Side-chain preferences of a minibinder against a PilT domain protein

The target is a PilT domain protein from Thermodesulfobacteriota. Its site is a largely helical surface on which hydrophobic side chains lie among charged ones. All structures and binding effects described here are predicted, and none is measured.

Target sequence: MERIKKLSGTTVGIDTAPLIYFIEEKPPYLSVLEPFFAEMEKGSFLVSTSTITLLEVLVYPMRAGNYSLASEYKDILLHSKMITVEISHSISERAAGLRAKHNIRTPDALQICAAIETGADYFLSNDLRLPDIPSIKIITLDSLI

Starting 70-residue binder: DIDYGGLTPEQIERNVAYLAAFLLGESLLRQFKGDPAIVAEVRRILREARPANLAEVRALYARLEEIARQ

The predicted pose of the binder on its target:
Amino acid sequence: MERIKKLSGTTVGIDTAPLIYFIEEKPPYLSVLEPFFAEMEKGSFLVSTSTITLLEVLVYPMRAGNYSLASEYKDILLHSKMITVEISHSISERAAGLRAKHNIRTPDALQICAAIETGADYFLSNDLRLPDIPSIKIITLDSLI
Amino acid sequence: DIDYGGLTPEQIERNVAYLAAFLLGESLLRQFKGDPAIVAEVRRILREARPANLAEVRALYARLEEIARQ
């Protein structure tokens, strides 16, 4: 709670994992993600992601033929206060540049560069192997506990 | 492909619905089509409740389901 309030007034980029950990109710991260998403909904800070997240969450419901579940994921990403950006030519070019300099997989590079394009101050990830990137500060869920 | 930590399909559906209610109560409002007074009341409750944890989200969801049955 206290550490999450320090995000006030910033923009935080995320990948798919924070949503999935919330849905899984995964300890210890649920105790962080509940207040994180509550503060986002209040407007304390902005949260951004990309349509890579949309792609990743839609696979399961589409494979299962569960169109109601797919619709709920679309509502979460496209009709909440979360900012979900499309992968533009600019984001793709920046991601290529990032991959040219670092050993980062394409989905990670796209998510990070989407966050940069939204002016994110932080990128929230539990992947400890992500390199330092000058344009954005990578933080972990553990750092918010 | 996402591994939901061994959750059943029913658990996944319920927990995604709770996430939607937590972040955007309007997904639940689609269940109340056709009665503007119920939609307005549901929207007011979701705006004011501002749930801070899953227990509060589940309690709000149960209340909205009960309203919808009337």

The binder's N-terminal loop lays I2 against target I20 and V57, and Y4 against target I20, I23 and Y60. Its first helix brings V16, L19, F22 and L23 to a surface that includes target F22, I23, F37 and I76. Binder D1 and R30 form salt bridges with target R63 and D75, respectively. Each candidate is built on, and compared with, the best design so far, called the reference. Edits always refer to the binder.

After E26N, in the first helix, predicted binding is reduced. The original glutamate has no steady contact with the target, and the asparagine variant cannot be placed with confidence, so the contacts offer no explanation. The starting design remains the reference.

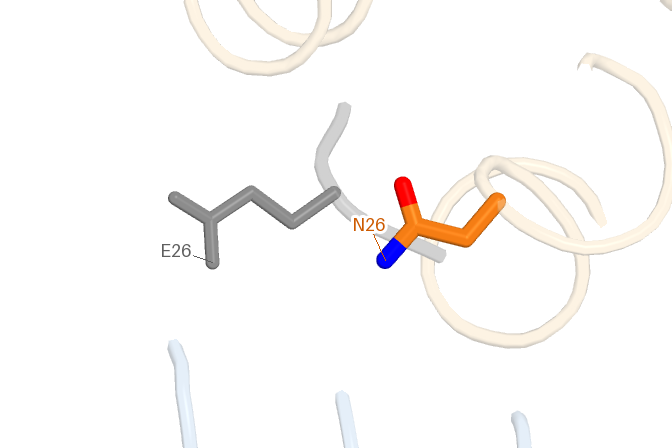
E26N laid onto the earlier design's pose, with no target residue near enough to draw; close-ups show old side chains in gray, new ones in orange and target residues in blue. Here and below, any dashes link polar atoms that lie close in one sampled model; only those that persist from model to model count as bonds in the text.

The candidate E26N+R30E is classed as lowering predicted affinity. N26 touches target E41, while the charge reversal further along the helix trades a salt bridge with target D75 for one with target K81. Since E26N also loses alone, the loss cannot be assigned to R30E. Neither edit is kept.

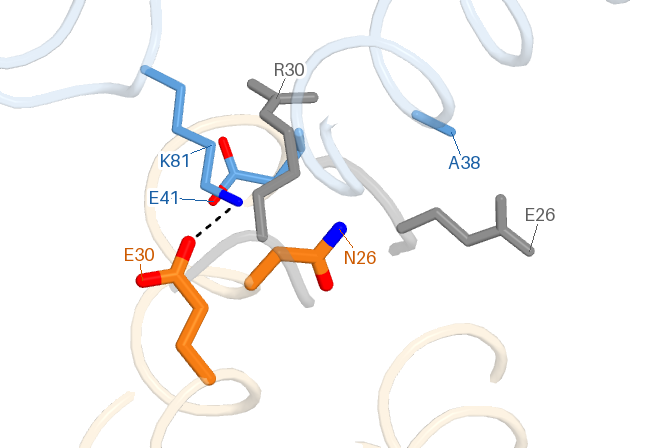
E26N+R30E with target A38, E41 and K81, the old binder laid onto the new pose.

Against the reference, L23E is predicted to lose heavily on binding. The leucine rests against target F37 and M40, whereas the glutamate variant has no reliable docking position. The likely cause is the cost of stripping water from a carboxylate beside nonpolar side chains.

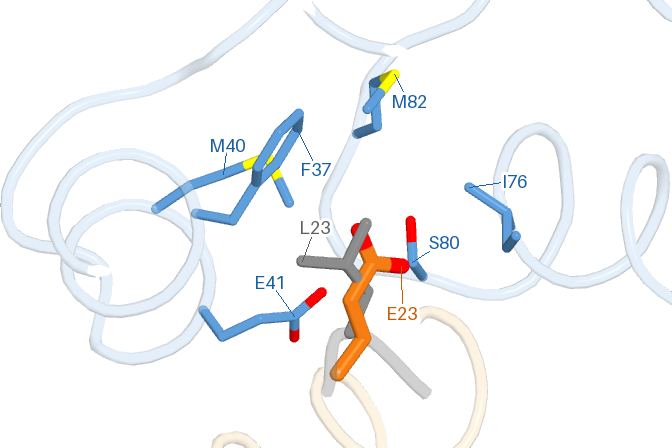
L23E among target F37, M40, E41, I76, S80 and M82.

R50V, in a loop, is expected to make the binder inferior to the reference. The arginine only grazes target E41 and K42, and the valine settles against K42. Losing a positive charge near an acidic surface may matter, but the contacts do not establish this.

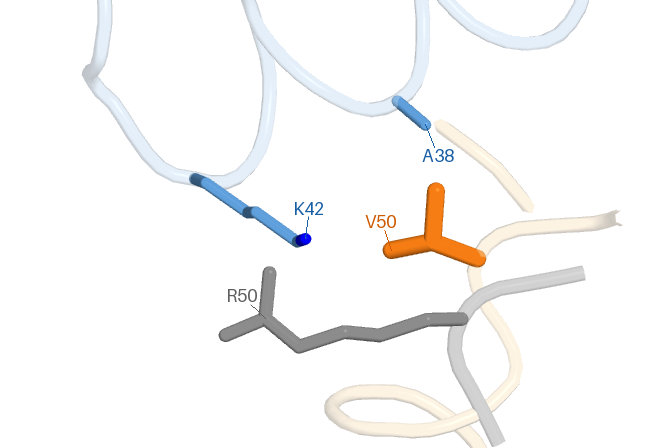
R50V with target A38 and K42, the old binder laid onto the new pose.

When V16A+L19M is modeled, the complex is greatly stabilized, and this candidate becomes the reference. V16 lies against target I23, L69 and Y73, while the smaller alanine only skims that area. M19 keeps the leucine's contacts with target F22, I23 and I76 and also reaches target L19 and F37. Elsewhere, binder I12 gains target L69 and binder L23 loses target M40, among other shifts. A flexible methionine may fill the hydrophobic patch better while alanine lets the helix settle, though the two contributions cannot be separated.

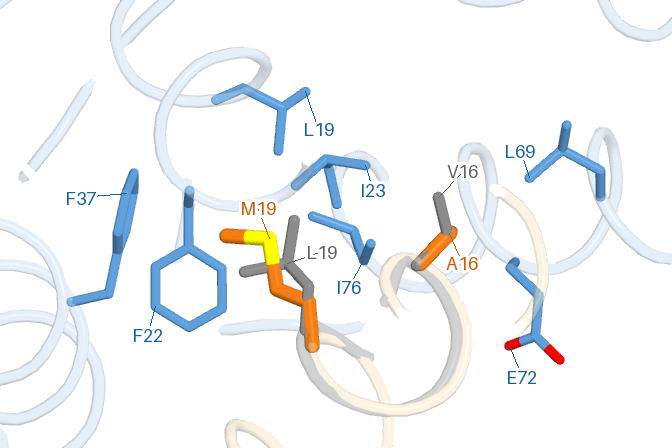
V16A+L19M with target L19, F22, I23, F37, L69, E72 and I76.

The A20R variant's predicted affinity is higher than that of the reference. Where alanine hardly reaches target E72 and I76, arginine extends from the first helix to form salt bridges with target E72 and D75. A long cationic side chain suits this acidic pair, which probably explains the gain. A20R is carried forward.

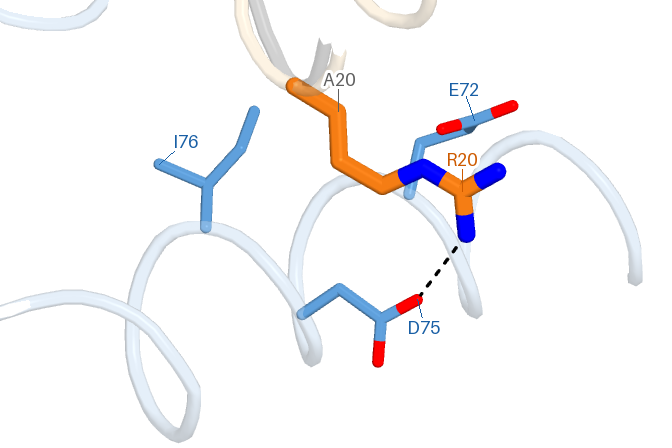
A20R beside target E72, D75 and I76.

After E13M+A17Q, predicted binding is essentially unchanged. M13 replaces the glutamate's hydrogen bonds to target N66 and S68 with nonpolar contact along target S68, L69 and E72. Q17 hydrogen-bonds to E72, which alanine only brushes, and binder L23 loses contact with target I76. Gains and losses may cancel, and the reference stands.

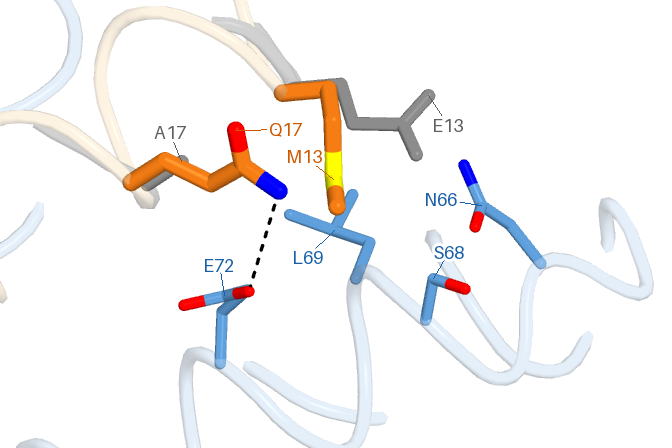
E13M+A17Q with target N66, S68, L69 and E72.

A16L is classed as affinity-reducing in the predictions and is not kept. Leucine presses against target I23, L69, E72, Y73 and I76, all of which alanine only skims. However, binder M19 loses target I23, R20 loses its salt bridge to target E72, and E13 loses its hydrogen bond to target S68. Although binder A17 and R58 gain contacts with E72, the added bulk seems to displace more useful interactions than it creates.

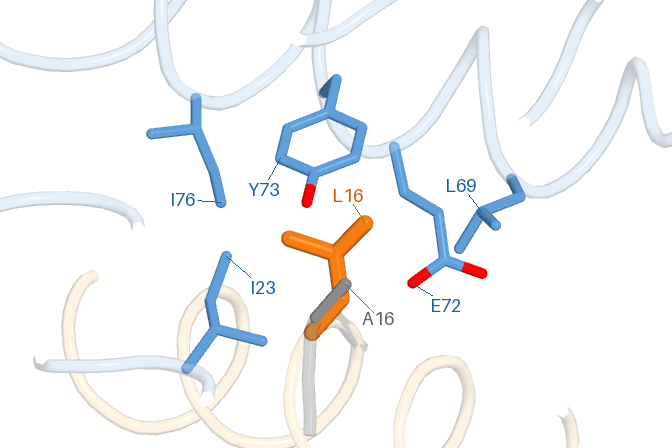
A16L among target I23, L69, E72, Y73 and I76.

A17V is predicted to tie with the reference on binding. Valine makes fuller contact with target E72 than alanine does, while binder L23 again loses target I76. A small nonpolar group presumably has little to gain beside a carboxylate, and the alanine stays.

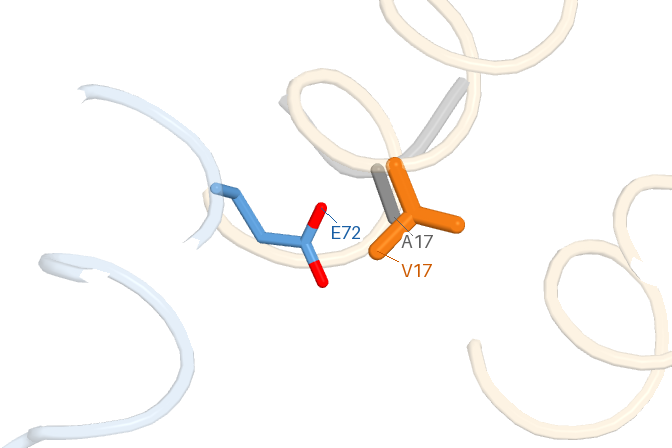
A17V next to target E72.

I12E+M19G is expected to make the binder far inferior to the reference, and no dependable pose emerges. I12 had rested against target Y60 and L69, and M19 had covered the central hydrophobic patch. One edit puts a charge at a nonpolar contact, and the other removes a side chain while introducing a poor helix former. Either could account for the loss.

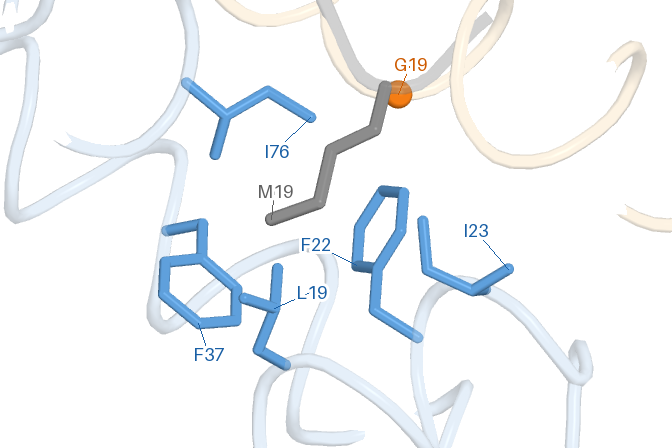
M19G, from I12E+M19G, laid onto the earlier design's pose with target L19, F22, I23, F37 and I76.

When D1E+L23N is modeled, the complex is severely destabilized, and its geometry is uncertain. In the reference, D1 pairs with target R63 and L23 touches target I76. D1E preserves the charge, whereas L23N makes a hydrophobic position polar. Together with L23E, this casts suspicion on position 23, although L23N is not tested alone.

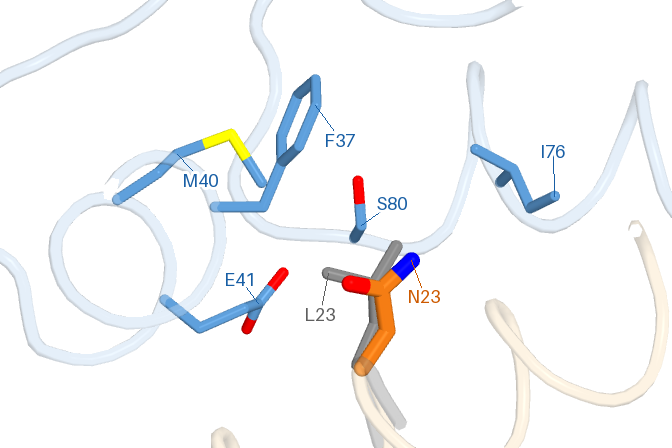
L23N, from D1E+L23N, laid onto the earlier design's pose with target F37, M40, E41, I76 and S80.

The R20K variant's computed affinity is about the same as that of the reference. Lysine retains both salt bridges, to target E72 and D75, suggesting that positive charge and reach matter more than the arginine's particular shape. R20 is retained.

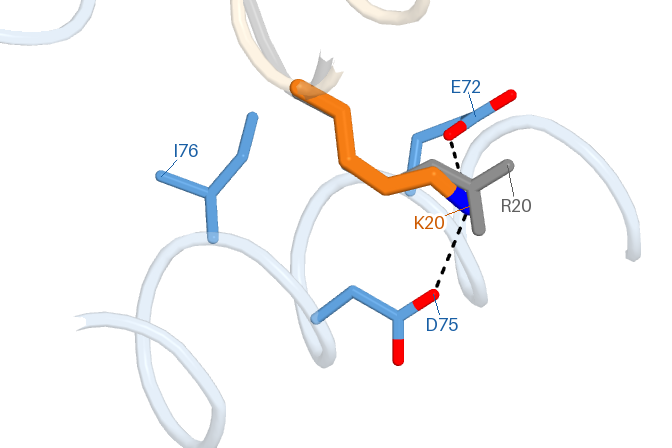
R20K beside target E72, D75 and I76.

After G5N, in the N-terminal loop, predicted binding is about level with the reference. The glycine's backbone hydrogen bond to target E24 gives way to asparagine resting against the same residue. The exchange appears even and is not adopted.

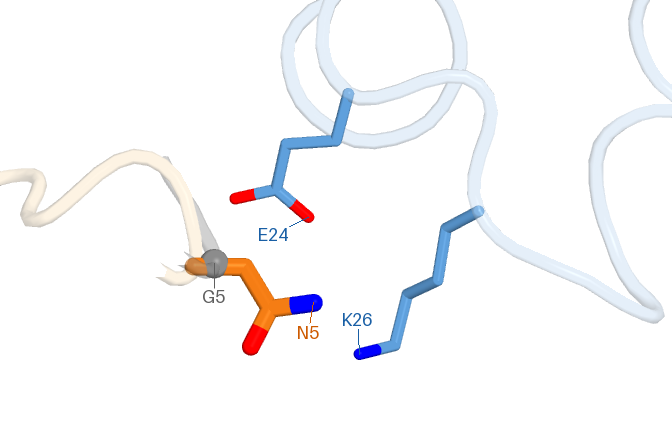
G5N near target E24 and K26.

M19Y is classed as sharply reducing predicted affinity. Tyrosine keeps target F22 and I23 but gives up the methionine's contacts with target L19, F37 and I76, hydrogen-bonding instead to target E25 and E34. Binder F22 also loses target E34 and F37. The rigid, polar-tipped ring apparently fits the patch poorly, and its hydrogen bonds do not compensate.

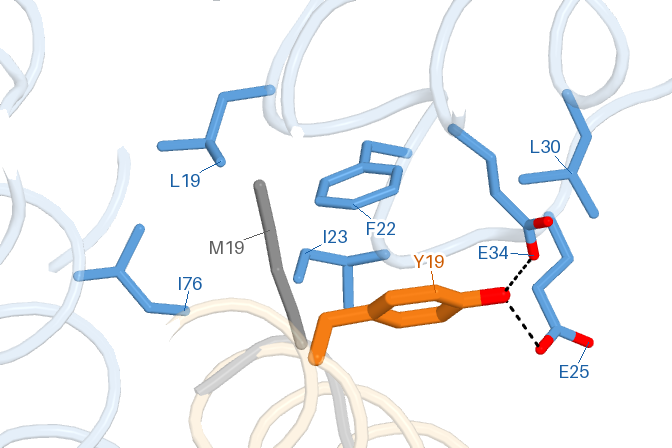
M19Y with target L19, F22, I23, E25, L30, E34 and I76.

Against the present reference, E26N is predicted to win on binding, and it is carried forward. Both glutamate and asparagine touch target A38 and E41, and binder L29 gains target K42. Removing a negative charge beside E41 plausibly relieves repulsion. The same edit loses in the starting design, where E26 has no steady contact, so its value seems to depend on how the intervening edits seat the helix.

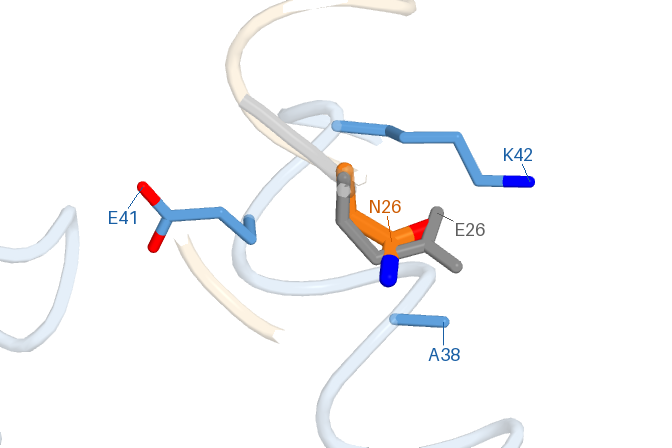
E26N with target A38, E41 and K42.

D3Y+L23T is expected to leave the binder far inferior to the reference. In place of the aspartate's faint contact with target E24, Y3 lies against target I20 and Y60 and hydrogen-bonds to the target backbone at E56. T23 hydrogen-bonds to target E41 and touches target S80, but lacks the leucine's contact with target I76. Binder D1, I2 and Y4 lose target R63, V57 and I20, respectively. Both the rearranged loop and the polar residue at 23 may contribute.

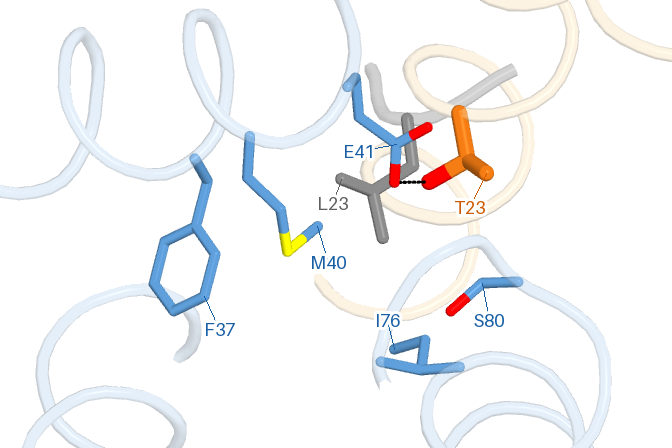
L23T, from D3Y+L23T, with target F37, M40, E41, I76 and S80.

When Y4V is modeled, the complex is destabilized. Tyrosine nestles among target I20, I23, Y60 and Y73 and hydrogen-bonds to Y73, whereas valine only grazes target E24. Binder D1 and I2 also lose target R63 and V57, which suggests that the ring anchors the whole loop. A new salt bridge from binder R14 to target E25 does not make up the difference, and Y4 stays.

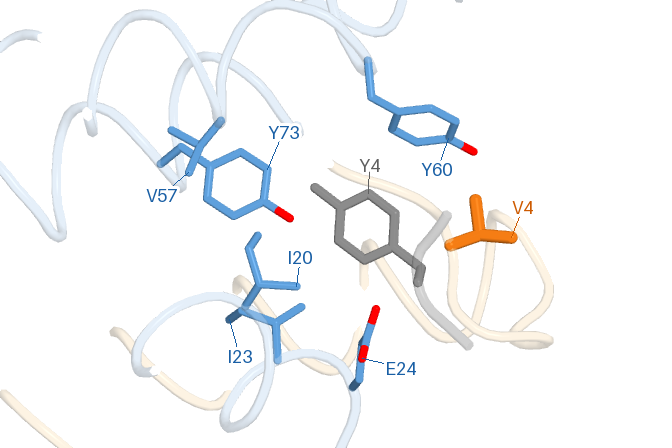
Y4V with target I20, I23, E24, V57, Y60 and Y73.

The best design overall carries V16A+L19M+A20R+E26N. It is predicted to bind far better than the starting design, and its interface is modeled with confidence.

Final sequence: DIDYGGLTPEQIERNAAYMRAFLLGNSLLRQFKGDPAIVAEVRRILREARPANLAEVRALYARLEEIARQ

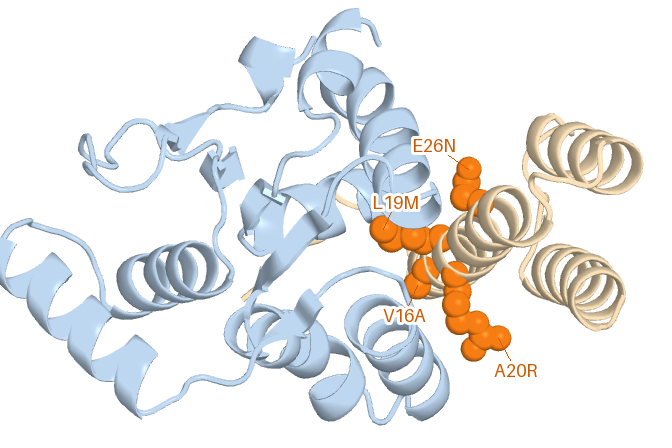
The whole final complex, with the target in pale blue, the binder in pale orange and the side chains that differ from the start as orange spheres.

The predictions favor a hydrophobic core with suitable charges at its edge. Binder Y4 anchors the loop near target Y60 and Y73, and methionine at 19, paired with a small residue at 16, covers the patch around target F22, I23, F37 and I76. Binder I12 and F22 extend the nonpolar contact, though neither is tested alone, and position 23 fares best as leucine. At the edge, arginine or lysine at 20 complements target E72 and D75, and neutral asparagine at 26 suits target E41 once the other retained edits are present. Positions 5, 13 and 17 appear tolerant of the edits tried. The predictions disfavor leucine at 16, tyrosine at 19, valine at 4 or 50, and every candidate with a polar or charged residue at 23, even where the replacement makes new contacts.